# Tuning a minibinder against an SLT domain protein

The target is a transglycosylase SLT domain-containing protein from Campylobacterales.

Target sequence: MLSGALLSADQVQNEFRMPDIVLDAIKHCECLNENGACNPHVIRINSIDDAQRAGAAGFAVNGHLIRCGSTQECAMQAQALIDGGINNLDLGPYQINYKYHPNPFVHEYFDESSAREKANGILTRLVKSFGYSWETLGRYHHAPTDPARNARYYRKMYAYIYGNGFKAEGTE

Starting binder sequence: MESPEDELTRKYAKGNSPEIPGIPDNPEEATPEQLAAMRAELEELEALATPEKLDEVFEKIFGFPPKQ

Predicted starting complex, target first:
């Protein structure tokens, strides 16, 4: 099996973890910034039709976003949306998509530690599938079937990493 | 005085990640104005990071060069 066969995503994930600066860059790109601080208590409803339906159902939707105030409130509102058939949601500080990365413990999307490990798992599976490259990191946001959206994302990650991790080491 | 490259790096590196306001994940939901703003932003980001610099930073992060 292992001789000549691809390792499973779980096997590679157990042997390698994304560097913290990469996970920090994901959070930088994803977390709603309010007055210079990450607001982790956010639900993004990805379809405009679904956002309109949620608003009609009484959720406090502003554009595509619900600001839900706490992990508990976010979990309750996200679960209610899911139960009502709205499941294409980006959740919490790492904006993990529920439809593509389902988890029955919905509060975990909004808890920093739990969500960070899920983001690590997503990135680890991406590199196992597509190889270690900036394009692969950009797949966290968008596949390169839209190359501009993919590149915009990984270049923002680059700017964060260079400006916060490596430019400081080479500061004149 | 901060160079144009340093200012651009700081713009995209600070805790307020620059977002094109209201741009949807689904491209068919984006207005032409939103798409034009995204393209202009990408041009800035491309000017910031040459392919060589991207490779250099990748290798510093991971300890090996990126896959082609």
């Amino acid at each position: 099996m292992l001789s000549g066969a691809l390792l499973s995503a779980d096997q590679v994930q157990n042997e390698f973890r994304m560097p913290d600066i990469v996970l920090d860059a994901i959070k930088h790109c994803e977390c709603l910034n309010e007055n210079g601080a990450c607001n982790p208590h956010v639900i993004r409803i990805n379809s405009i039709d679904d956002a309109q339906r949620a608003g009609a159902a009484g959720f406090a939707v502003n554009g595509h976003l619900i600001r839900c105030g706490s992990t508990q409130e976010c979990a309750m509102q996200a679960q209610a949306l899911i139960d009502g058939g709205i499941n294409n949601l980006d959740l919490g500080p790492y904006q993990i998509n529920y439809k593509y990365h389902p988890n029955p413990f919905v509060h975990e999307y909004f808890d920093e530690s739990s969500a960070r490990e899920k983001a690590n798992g997503i990135l680890t599976r991406l590199v196992k599938s597509f190889g270690y490259s900036w394009e692969t990191l950009g797949r966290y946001h968008h596949a390169p079937t839209d190359p501009a959206r993919n590149a915009r994302y990984y270049r923002k990650m680059y700017a964060y990493i260079y400006g916060n991790g490596f430019k400081a080491e080479g500061t004149e | 005085m901060e160079s144009p490259e340093d200012e651009l790096t700081r713009k995209y590196a600070k805790g307020n990640s620059p977002e094109i306001p209201g741009i949807p994940d689904n491209p068919e939901e984006a207005t032409p104005e939103q798409l034009a703003a995204m393209r202009a932003e990408l041009e800035e980001l491309e000017a910031l990071a040459t392919p060589e610099k991207l490779d250099e930073v990748f290798e510093k992060i991971f300890g090996f060069p990126p896959k082609q």

All structures and outcomes here are computed predictions, untested by experiment.

## The second and third helices

Trial 1 applies K53Y+F62W to the starting design, our first baseline. Binder Lys53 touches target Tyr162, while Phe62 nestles among target Met18, Pro19, Val22, Tyr132 and Leu137. Which binds more tightly, variant or baseline?

Prediction: The baseline, by far. The variant has no reliable placement. Tryptophan may overfill the hydrophobic pocket, though either mutation could be responsible.

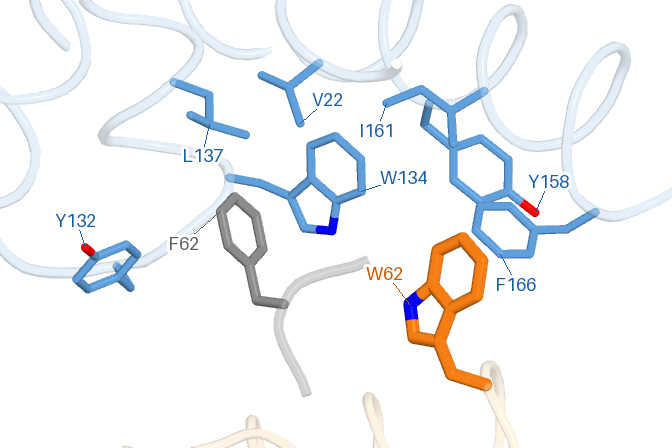
F62W overlaid on the baseline pose near target Val22, Tyr132 and Leu137, with the old side chain gray, the new orange and target residues blue. Dashes in these pictures mark polar contacts in a single prediction; the text follows the consensus of the predictions, so the two can differ.

Trial 2 is E41A+E46D. Binder Glu41 forms salt bridges with target Arg152 and Lys156, and Glu46 lies against target Arg155. Does the pair strengthen or weaken the grip?

Prediction: It weakens it greatly, leaving the pose uncertain. Removing one carboxylate and shortening another's reach probably suits this basic target helix poorly.

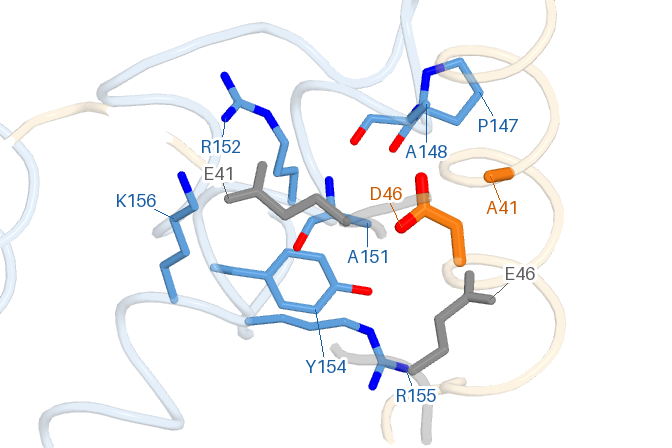
E41A+E46D overlaid on the baseline pose, beside target Arg152, Arg155 and Lys156.

Trial 3 is N26D+K53R. Binder Asn26 grazes target Arg149, and Lys53 meets target Tyr162. What happens to binding?

Prediction: It is essentially unchanged, so the baseline stays. Asp26 remains peripheral, and Arg53 rests on target Tyr158 instead. Position 53 seems to accept either long, positive side chain.

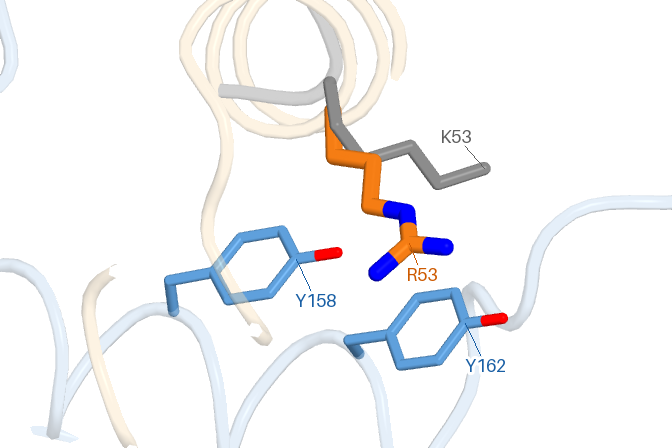
K53R with target Tyr158 and Tyr162.

Trial 4 is L54Y+F58Y. Binder Leu54 contacts target Trp134 and Tyr158, while Phe58 covers target Tyr132, Ser133 and Trp134. Does the binder stick better?

Prediction: No, far worse, and no dependable pose emerges. The surface around target Trp134 may lack room for extra bulk or partners for buried hydroxyls.

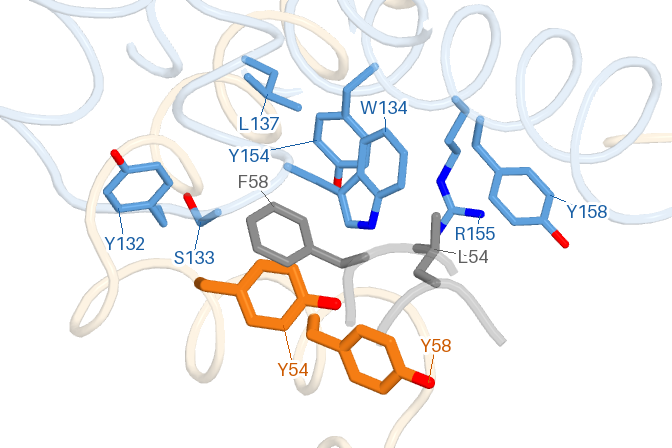
L54Y+F58Y overlaid on the baseline pose, around target Tyr132, Trp134 and Tyr158.

Trial 5 is P21E+V57L. Binder Pro21 has no lasting target contact, and Val57 touches target Trp134 and Tyr158. Which holds more tightly, variant or baseline?

Prediction: The variant, which becomes the baseline. Leu57 keeps both contacts and adds target Ile161, Tyr162 and Phe166. Glu21 meets target Leu65, and binder Glu19 gains a salt bridge to target Arg152. The longer leucine plausibly fills the hydrophobic patch better, although the loop mutation may contribute too.

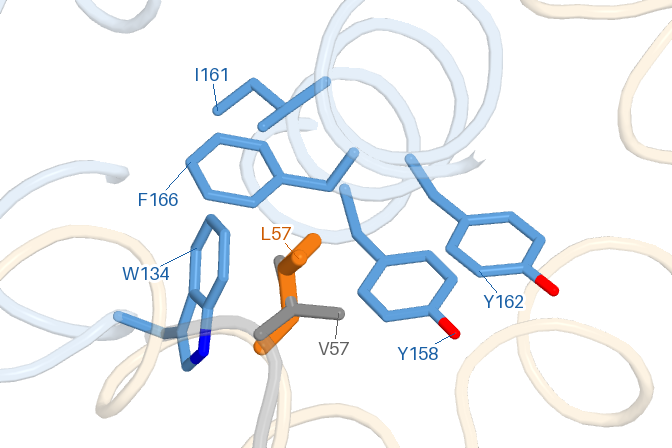
V57L among target Trp134, Tyr158, Ile161, Tyr162 and Phe166.

Trial 6 is I23L+I61V. Binder Ile23 brushes target Arg44, Arg149 and Arg152, while Ile61 contacts target Pro19, Trp134, Ile161 and Phe166. Does the grip tighten or loosen?

Prediction: Neither, and the baseline stands. Leu23 settles against target Arg149, while the shorter Val61 loses target Trp134 and Ile161. The effects may cancel, or both may be small.

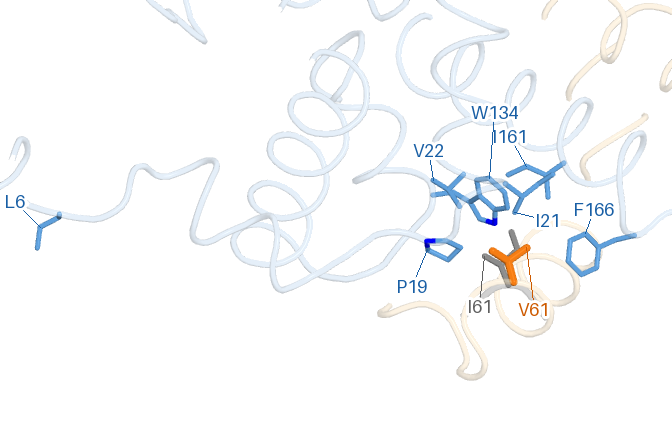
I61V near target Pro19, Trp134, Ile161 and Phe166.

Trial 7 is L48F+L57F. Binder Leu48 rests on target Tyr158 and Ala159, and Leu57 spans the patch from target Trp134 to Phe166. How does binding respond?

Prediction: It is impaired. Phe48 adds target Tyr162, but Phe57 loses target Trp134 and Ile161, and some backbone hydrogen bonds disappear elsewhere. Rigid rings may fit this surface less well than leucines.

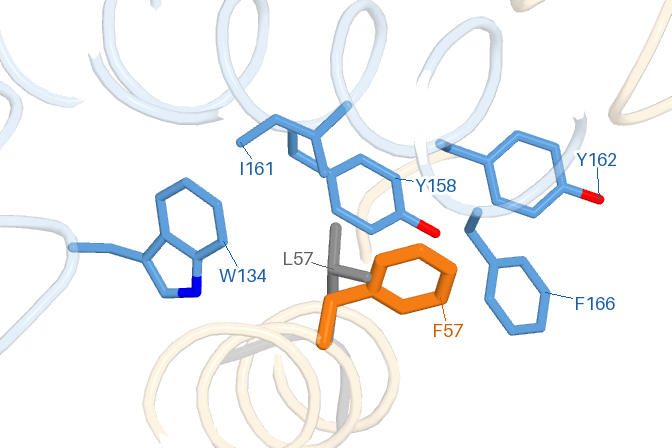
L57F beside target Trp134, Tyr158, Ile161 and Phe166.

Trial 8 is E41K+L54P. Binder Glu41 pairs with target Arg152, while Leu54 touches target Trp134, Tyr154 and Tyr158 and has a backbone hydrogen bond to that tryptophan. Does binding improve?

Prediction: No, it becomes far worse, with no trustworthy pose. Lysine probably repels the arginine, and proline could distort the third helix while removing leucine's packing.

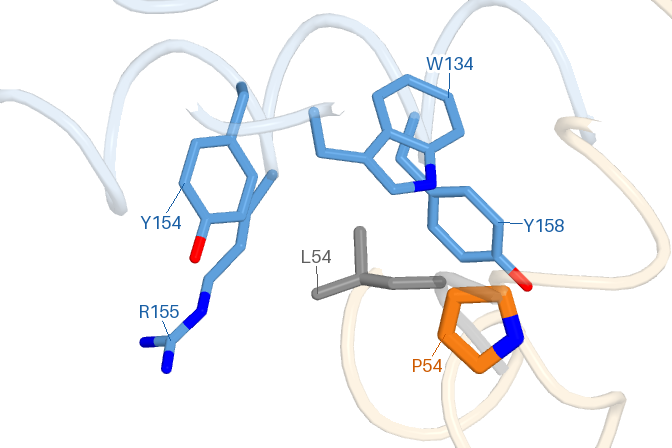
L54P with target Trp134, Tyr154 and Tyr158.

## The loops and the hydrophobic patch

Trial 9 is G15Y+E21I. Binder Gly15 makes a backbone hydrogen bond to target His28, and Glu21 touches target Leu65. Is the variant or the baseline the tighter binder?

Prediction: The baseline. Ile21 keeps its contact, but Tyr15 loses the bond and only skims target Arg152 and Lys156. The pose shifts and neighboring backbone bonds break, perhaps because the loop needs glycine's flexibility.

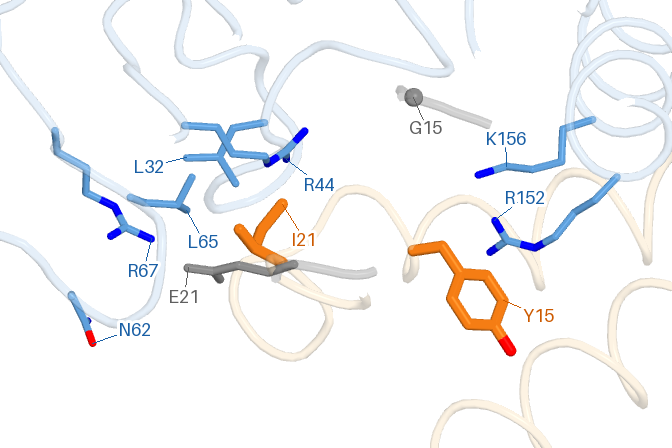
G15Y+E21I with target Leu65, Arg152 and Lys156.

Trial 10 is L57K+F62Y. Binder Leu57 sits among the target's aromatic rings, and Phe62 occupies the pocket by target Val22 and Leu137. Is the grip stronger or weaker?

Prediction: Much weaker, and the variant cannot be placed with confidence. Burying a charge or a hydroxyl in these oily sites is probably costly.

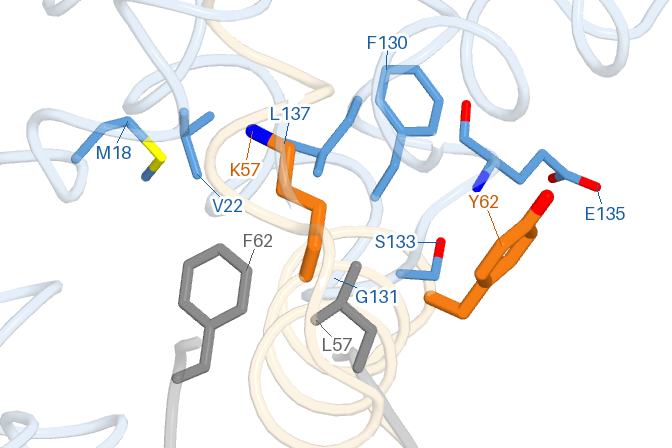
L57K+F62Y overlaid on the baseline pose, near target Met18, Val22 and Leu137.

Trial 11 is L57F+G63F. Binder Leu57 touches target Trp134 and its hydrophobic neighbors, whereas Gly63 has no persistent partner. What does this do to binding?

Prediction: It impairs it severely. Phe57 again loses target Trp134, Phe63 finds no stable contact, and binder Glu19 loses its salt bridge. Both Phe57 variants suggest that leucine fits better, though neither isolates the mutation.

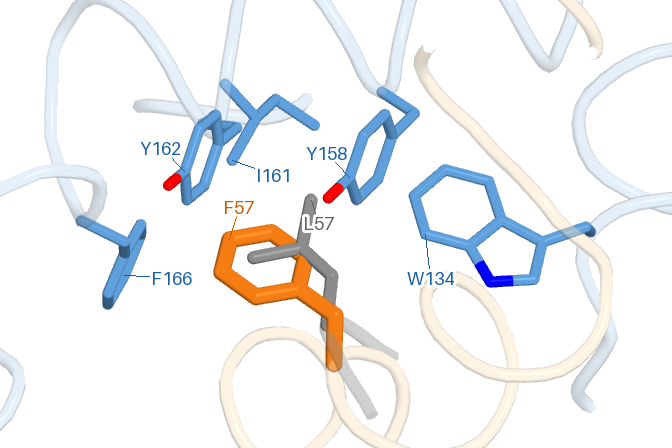
L57F among target Trp134, Ile161, Tyr162 and Phe166.

Trial 12 is P18M+F58V. Binder Pro18 lies against target Cys31, Leu32 and Asn33, with a backbone hydrogen bond to target Lys156. Binder Phe58 covers target Tyr132 through Trp134. Does the variant stick better?

Prediction: No, far worse, and its placement is unresolved. Methionine may loosen the loop, and valine is probably too small to replace the ring.

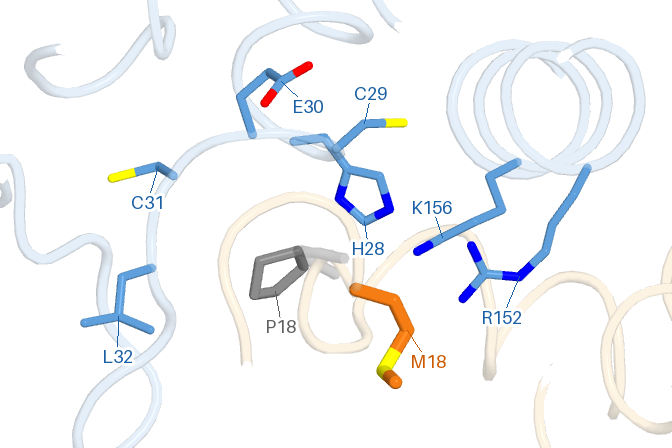
P18M overlaid on the baseline pose, beside target Cys31, Leu32 and Lys156.

Trial 13 is E19P+F58N. Binder Glu19 bonds to the backbone of target Cys29, touches target His141 and pairs with target Arg152. Binder Phe58 still covers target Trp134. Which design binds more tightly?

Prediction: The baseline, by a wide margin. The variant finds no convincing pose. Proline lacks both the charge and the backbone NH, while asparagine lacks the aromatic surface, so either could explain the loss.

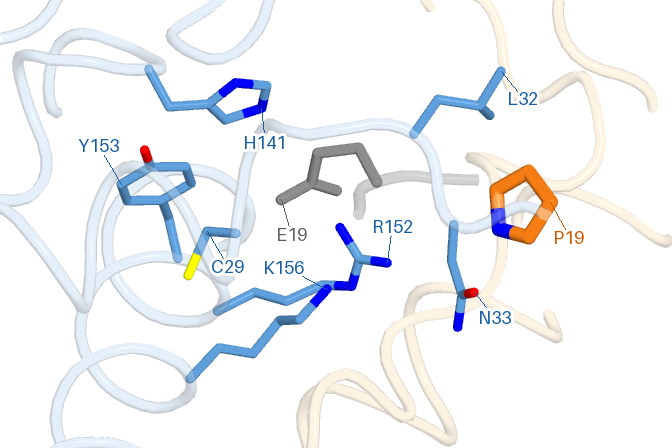
E19P overlaid on the baseline pose, near target Cys29, His141 and Arg152.

Trial 14 is N26V+L54M. Binder Asn26 lightly contacts target Arg149, and Leu54 nestles against target Trp134, Tyr154 and Tyr158. Does the hold strengthen or weaken?

Prediction: It weakens. Both new residues keep the old contacts, yet the pose shifts and binder Gly15 and Ser17 lose their bonds to target His28. The local contacts do not explain this.

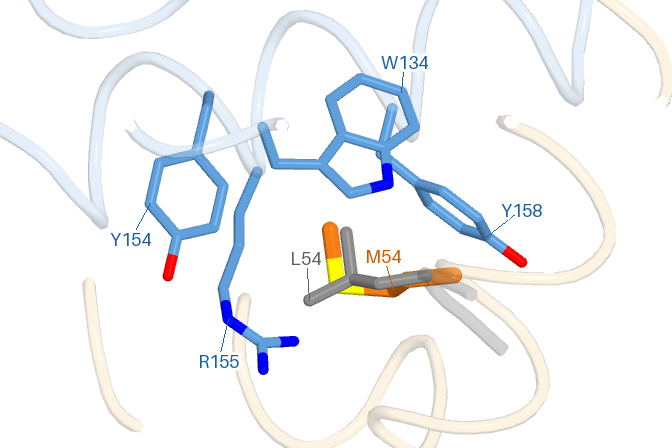
L54M against target Trp134, Tyr154 and Tyr158.

## Around the target's Arg149 and Arg152

Trial 15 is P27E+L42W. Binder Pro27 grazes target Asp146 and Arg149, and Leu42 rests on target Ala148 and Arg152. What is the effect on binding?

Prediction: Binding is impaired. Glu27 only brushes target Arg149, Trp42 loses target Ala148, and loop contacts rearrange. Tryptophan may be too bulky to lie close against this helix.

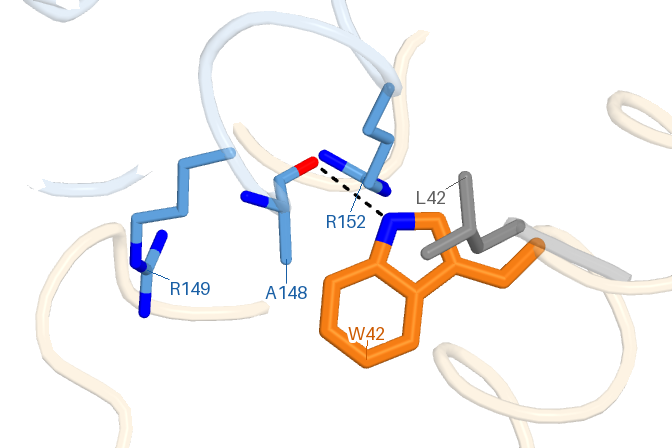
L42W with target Ala148, Arg149 and Arg152.

Trial 16 is D25K+M38E. Binder Asp25 has a backbone hydrogen bond to target Arg149, and Met38 lies against target Arg149 and Arg152. Does the binder hold on better?

Prediction: Yes, and this becomes the baseline. Lys25 keeps the backbone bond and adds a salt bridge to target Asp90, while Glu38 bridges both arginines. Matching the local charges probably helps, though the two contributions cannot be separated.

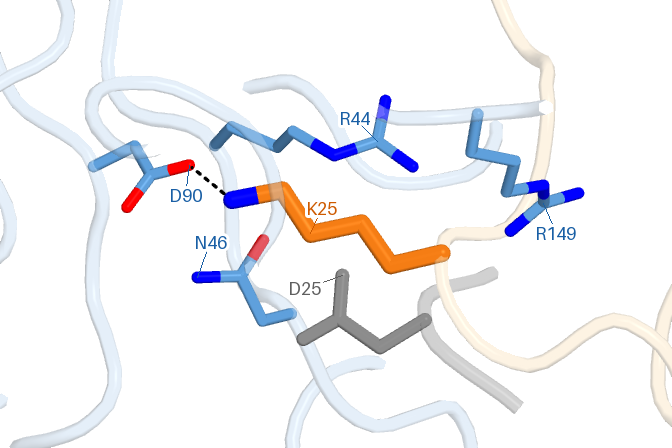
D25K near target Arg44, Asp90 and Arg149.

Trial 17 is K14G+I23L. Binder Lys14 skims target His28 and Asn33, and Ile23 now has a backbone hydrogen bond to target Arg44. Which binds more tightly, variant or baseline?

Prediction: The variant, so both mutations carry forward. Gly14 just reaches target His28, Leu23 keeps the bond, and binder Gly15 gains a backbone bond to target Asn33. Glycine may let the loop settle, but neither mutation is tested alone.

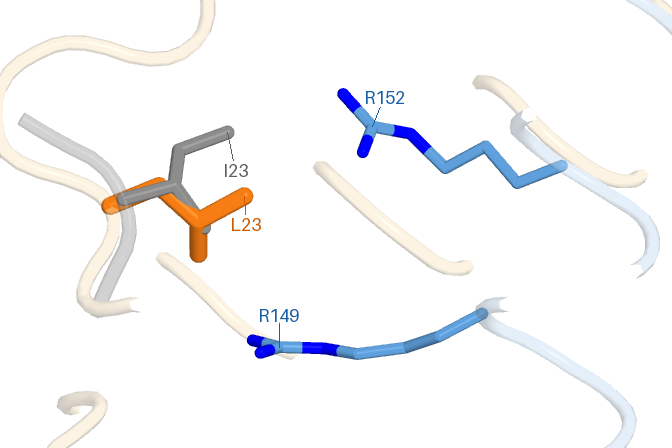
I23L with target Arg149 and Arg152.

Trial 18 is I20N+L42D. Binder Ile20 brushes target Arg152, and Leu42 contacts target Ala148, Ala151 and Arg152. Does this strengthen or weaken the grip?

Prediction: It weakens it greatly. Asn20 has no lasting contact, and Asp42 trades leucine's packing for a salt bridge with target Arg152. An added charge pair apparently cannot make up for losing these hydrophobic side chains.

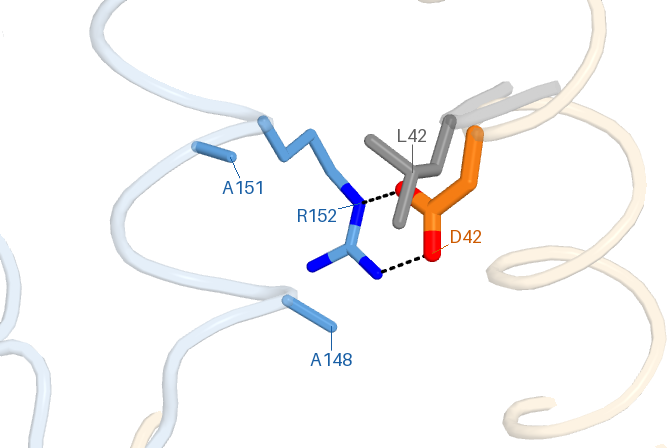
L42D beside target Ala148, Ala151 and Arg152.

## The whole interface

The best design comes from trial 17 and carries K14G+P21E+I23L+D25K+M38E+V57L. It is predicted to bind far better than the start, with a confidently modelled interface.

Final binder sequence: MESPEDELTRKYAGGNSPEIEGLPKNPEEATPEQLAAERAELEELEALATPEKLDELFEKIFGFPPKQ

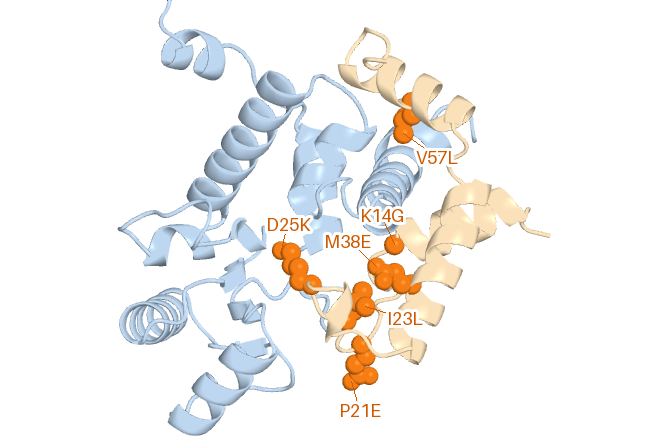
The final complex, with the target pale blue, the binder pale orange and side chains that differ from the start as orange spheres.

The predictions favor a third helix that lays closely fitting hydrophobic residues around target Trp134: leucines at binder positions 54 and 57, phenylalanines at 58 and 62, and isoleucine or perhaps valine at 61. Facing the target's basic helix, they favor acidic binder Glu38 and Glu41 alongside aliphatic Leu42 and Leu48. In the binder's long loop, they favor Lys25 opposite target Asp90 and glycines at 14 and 15, where the backbone supplies hydrogen bonds.

Because every trial pairs mutations, each single-position preference is an inference. With that caution, the predictions argue against larger rings or polar groups in the hydrophobic patch, shrinking binder Phe58, removing or reversing the charge of binder Glu41, introducing proline where the backbone bonds to the target, and trading snug packing for a salt bridge.